Mutations in a nanobody directed at a VapC family toxin

The starting design was a nanobody (VHH) modelled against a type II toxin-antitoxin system VapC family toxin from Acidobacteriota.

Target sequence: MIGLDSNTLLRFILKDDPLHTPRARAVLHALTPQDPGWIGIGTLFEIVWVLTQGKKLPREAISHVLTELLLLDTLIFEQDEVLESALLRFRTTNADLSDCLIAASAKAAGCRITYTFDRIAARDAGMELAP

Starting nanobody: QVQLVESGGGLVQAGGSLRLSCVVSGSTVSGNFLGWYRQAPGKQRELVAAIIGDSIIYYVDSVKGRFTISKDNAKKTVYLQMNSLKPEDTADYFCNLIILSPDPSEVWGQGTQVTVSS

The two are predicted to dock like this:
């Protein structure tokens, strides 16, 4: 099992770097279900930030990309149930994906509430307005 | 200067087919975000299909199995093959390019009208 950073995954996904994309492809093509790539929760948040804020891709494209990655049997996410839950909420509401991930991660850790000052996050992302 | 020019729209009977083309000048179509959007009168613009990084392909549910997005890197052209057209597919169709490197920039075409008569 090998760890993958956000830059390696992004170069593979976006194919946006003539120098690094071929190297990222070689890394990803060498993975197998018996020797998979590992994606930590911190790497996931960084990918989400780059796709949303850095590259400004539309919500449907971001959801689709992450769903495709989640279906690969050569990749293991640290907490795949957190990503699955967050994507479902992201597709069915107007919430930001990062907020959906924050709330889903807190719930998986046993938190009863995730507080926010953001009204959209409270309405749509599974958070609650702070008192 | 990057420019996108759509063509191939027109009037077609329900059940018919059209092929939309988007010619890109001033940029490559390799390794970018390439999308087709549509907008019916009084509706919000909707992403219909996309190619992300040459290999990841998105379709909105209402067109899956009927529409196919493709591209030709040498011709710098993006296509939308539209089969089994329905009156609800009537809209202006817009080509969209997001150049992902070095810094993202977004370009839109002028659109091409598709009208599907029953």

Numbering is sequential along each chain, rather than by an antibody scheme. The nanobody's CDR2 lay along the target's E60, A61, H64 and V65 and reached K15. CDR1 and the framework covered target L57 and P58, while CDR3 met L14, D16, K55 and L57. All structures and binding outcomes were computed, not measured. Each design was compared with its parent, the best design up to that point.

With S30D and P104G introduced, predicted affinity held steady. Binder position 30, in CDR1, had no stable contact as either residue. Glycine in CDR3 gave up the proline's packing on target K55, and binder S55 lost its hydrogen bond to target K15. The parent was retained.

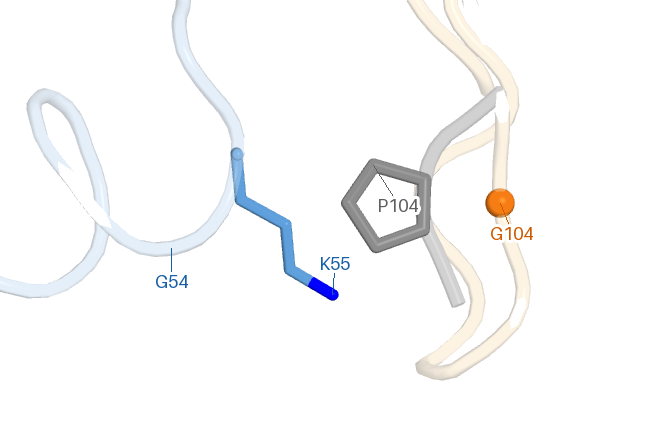
P104G beside target G54 and K55, with the old side chain gray, the new orange and target residues blue. The close-ups each come from a single predicted structure, whose polar contacts are dashed; the text goes by what most predictions agree on, which may be fewer bonds.

With S30D and I56M, the design likely ranked above the parent as a binder. D30 again made no stable contact, and the same hydrogen bond was lost. In CDR2, isoleucine had touched target V65, whereas the longer methionine also reached E68, a plausible source of the gain. Both mutations were carried forward.

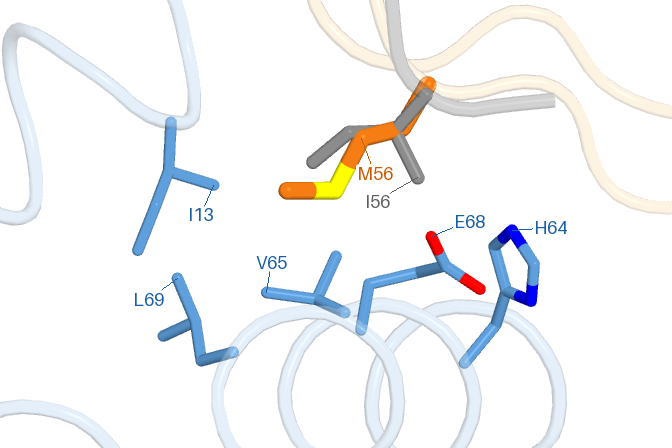
I56M with target H64, V65, E68 and L69.

G53Y and Y58N, both in CDR2, likely made a looser binder. Glycine had only grazed the target; tyrosine lay against its F12, I13, K15 and R25. Binder residue 58 left target E60 and H64 for L71, L72 and D73. The nanobody had shifted pose, so these contacts replaced the earlier fit rather than adding to it.

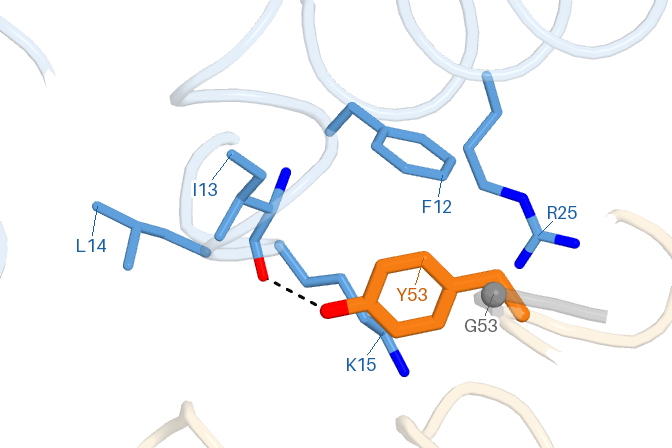
G53Y near target F12, I13, K15 and R25, with the old binder superposed on the new pose.

The predicted effect of G31W, I57L and I98E was a large decrease in binding. No reliable pose emerged. In the parent, binder G31 had skimmed target L14 to D16, I57 had bonded through its backbone to target H64, and I98 had rested on target L57. Bulk at 31 or charge against that leucine may have been responsible.

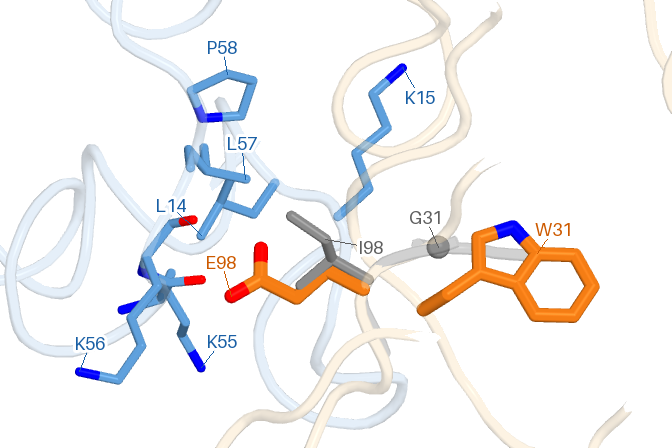
I98E and G31W near target L14, K15 and L57, overlaid on the parent's pose.

With G53A, Y58N and P104R introduced, predicted affinity fell sharply, and the nanobody could not be placed with confidence. The mutations again removed the aromatic ring from target E60 and H64, and put a positive charge where proline had met target K55. Either could have hurt.

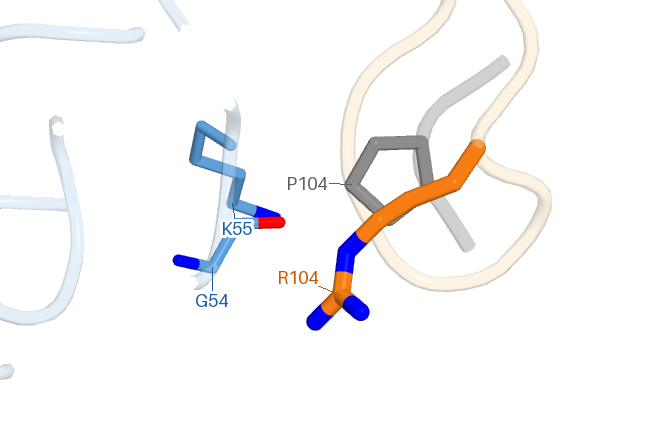
P104R beside target G54 and K55, overlaid on the parent's pose.

With G53L, Y58F and L100V, the design likely ranked below the parent. The new leucine reached target L14, K55 and L57, but phenylalanine kept only H64. The shorter valine touched target K55 and K56, losing L14 and the backbone hydrogen bond to K55. Binder I52 also slipped off target V65, suggesting that the added bulk came at the expense of existing packing.

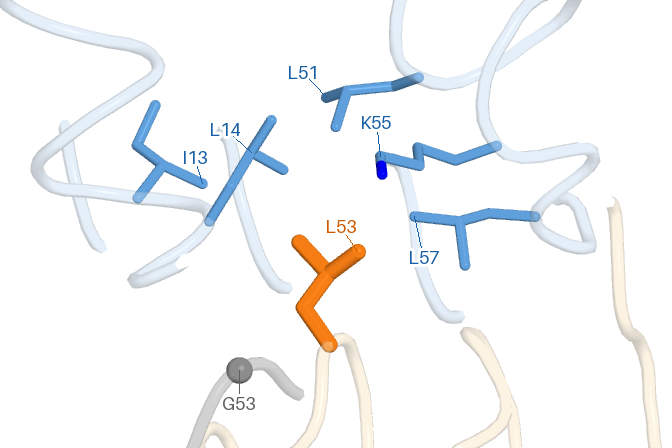
G53L with target L14, K55 and L57.

S55N, L100R and S101E likely made a far looser binder, with no dependable pose. Binder S55 had lacked a stable contact, but L100 had sat against target L14 and K55, and S101 against D16. Arginine near lysine and glutamate near aspartate could each have been repelled.

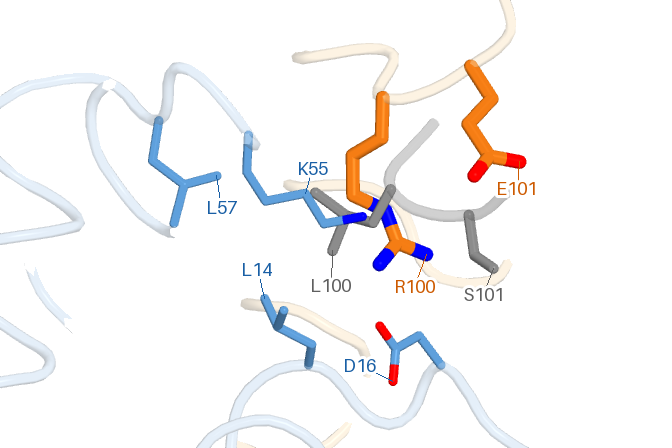
L100R and S101E with target L14, D16 and K55.

For M56N and P104S, the computed change was a decrease in binding. Asparagine kept target V65 and hydrogen-bonded to the I13 backbone but lost E68. Serine stayed against target K55 and bonded to its backbone. The new polar contacts apparently did not compensate for the methionine's nonpolar reach or the proline's rigidity.

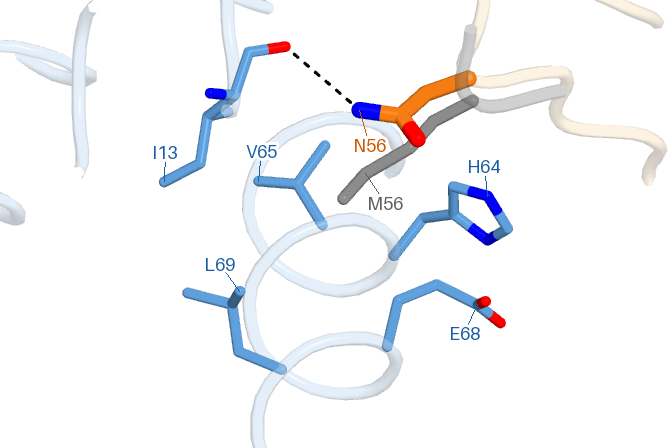
M56N with target I13, V65 and E68.

With I99V, S101A and P102S introduced into CDR3, predicted affinity rose. Binder residue 99 had no stable contact before or after. Residue 101 left target D16, and both it and S102 only brushed target K55. These contacts did not explain the gain. All three mutations passed into the new parent, whose model also showed D30 and D54 in salt bridges with target K15.

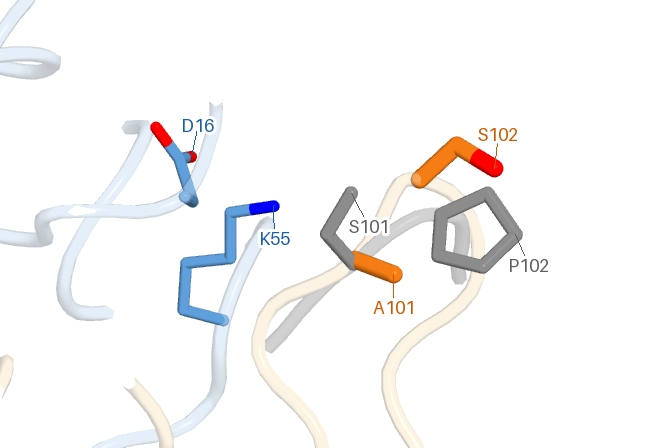
S101A and P102S with target D16 and K55.

With D54W, A101K and P104L, the design likely ranked far below the parent. Tryptophan gave up the salt bridge to target K15 and merely grazed L14 and D16, and the bridge from binder D30 vanished too. Residues 101 and 104 met target K55 much as before, making the lost charge pairing the likeliest cause.

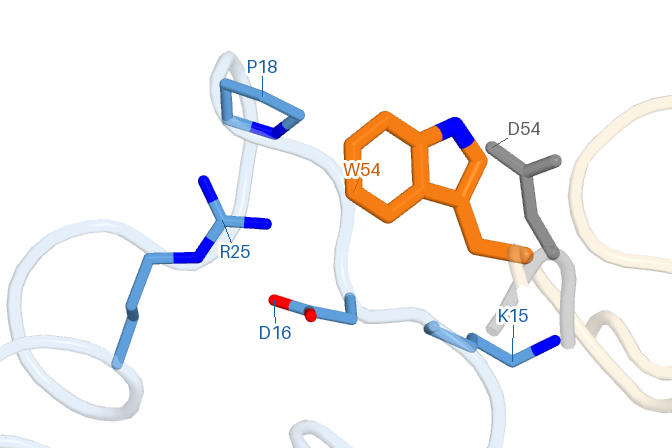
D54W with target K15, D16 and R25.

G31K, S55N and S102L likely made a much looser binder. The new lysine pressed against target K15, asparagine lost the hydrogen bond that serine now made to target R25, and leucine had no stable contact. Both binder aspartates lost their bridges to K15, perhaps because a competing positive charge had been placed beside it.

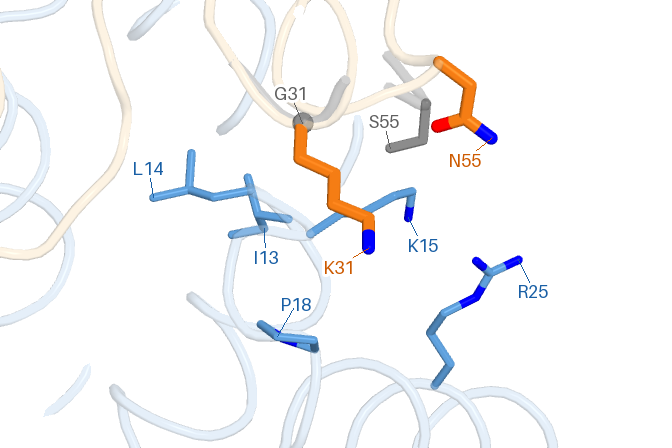
G31K and S55N with target L14, K15 and R25.

The predicted effect of D54G and I98E was a large loss of binding, and no credible pose remained. Glycine removed a charge partner of target K15, while glutamate replaced a hydrophobic contact with target L57. Both designs containing I98E had lost their pose, although neither isolated it.

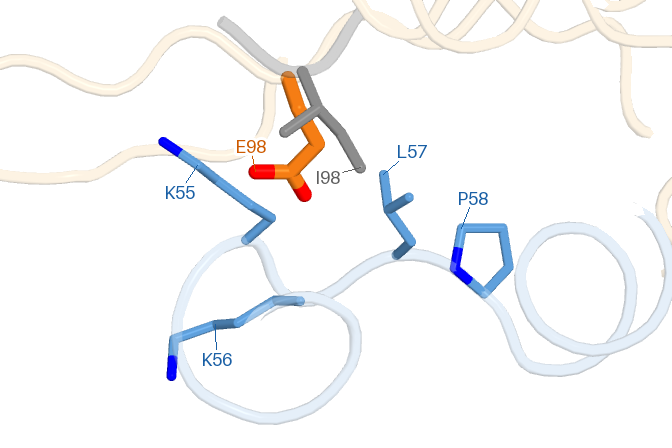
I98E near target K56, L57 and P58, overlaid on the parent's pose.

With S55N and P104G introduced, predicted affinity increased. Binder residue 55 exchanged its hydrogen bond to target R25 for one to the F12 backbone. Glycine only skimmed target G54 and K55, but binder S102 gained a backbone hydrogen bond to K55, possibly through added loop flexibility. Both mutations had appeared in designs that brought no gain, so their value probably depended on context. This design became the parent.

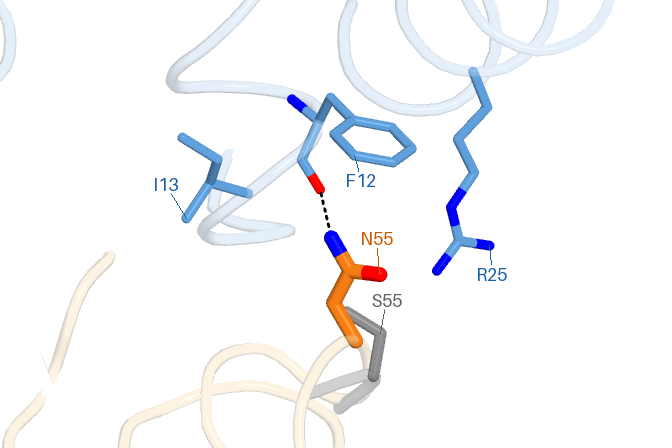
S55N with target F12, I13 and R25.

With D54R and N55Y, the design likely ranked far beneath the parent. Both new side chains lay against target K15, but arginine could not form the salt bridge and approached the like-charged target R25. The bond to target F12 and the bridge from binder D30 were also lost. Positive charge appeared ill suited to this basic patch.

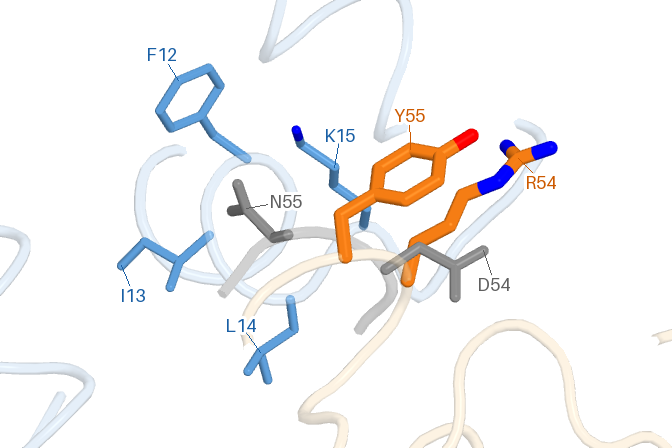
D54R and N55Y with target F12, L14 and K15.

D30A, F33V and L100I likely loosened binding greatly, leaving no trustworthy pose. Alanine removed a salt bridge to target K15, valine replaced the ring covering target L57 and P58, and isoleucine altered the shape presented to target L14 and K55. Their effects could not be separated.

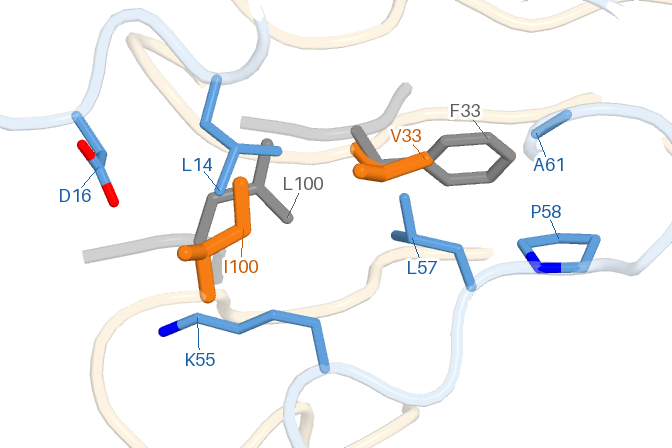
L100I and F33V with target L14, K55, L57 and P58.

For D54E and I98R, the computed change was a decrease in binding. The longer glutamate still touched target K15 but paired with R25 instead. Arginine kept target L57 and hydrogen-bonded to the K56 backbone. Binder D30 lost its bridge, N55 its bond to target F12, and M56 its contact with target L69, suggesting that preserving the charge at 54 was not enough.

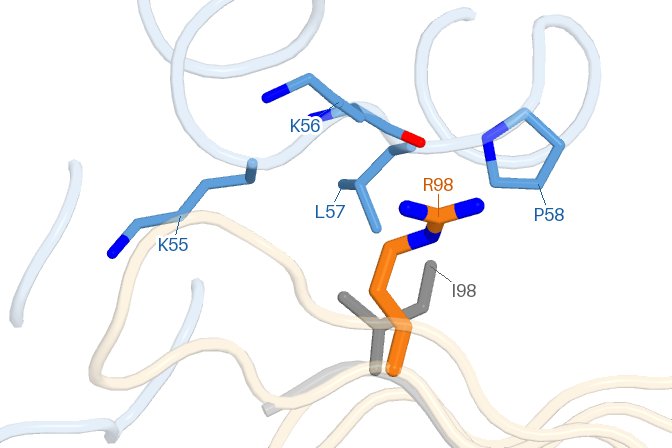
I98R with target K55, K56 and L57.

The best design overall carried S30D, S55N, I56M, I99V, S101A, P102S and P104G. It was predicted to bind far better than the starting nanobody, with a confidently modelled interface.

Final nanobody: QVQLVESGGGLVQAGGSLRLSCVVSGSTVDGNFLGWYRQAPGKQRELVAAIIGDNMIYYVDSVKGRFTISKDNAKKTVYLQMNSLKPEDTADYFCNLIVLASDGSEVWGQGTQVTVSS

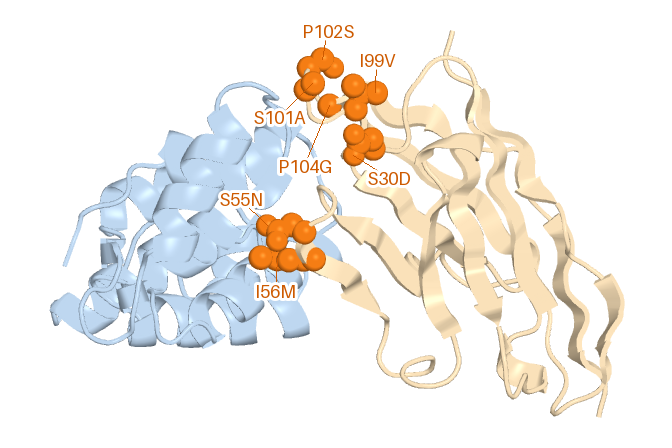
The final complex, with the target pale blue, the binder pale orange and side chains differing from the start as orange spheres.

The predictions favored a binder that paired acidic residues with the target's basic patch and covered the neighboring surface with hydrophobic ones. Target K15 was best served by aspartates at binder positions 30 and 54, with N55 bonding to the target's F12 backbone. The target helix from E60 to L69 suited I52, a long nonpolar M56, the backbone of I57 and an aromatic Y58. Binder F33, L47 and I98 covered target L57 and P58, while L100 fitted against target L14 and K55, and a small-residue stretch of CDR3 accompanied a further backbone bond to K55. Because mutations came in groups, these preferences remained inferences. The predictions disfavored positive charge near target K15 and R25, charge at binder positions 98 and 100, and replacement of G31, G53, D54, Y58 or L100.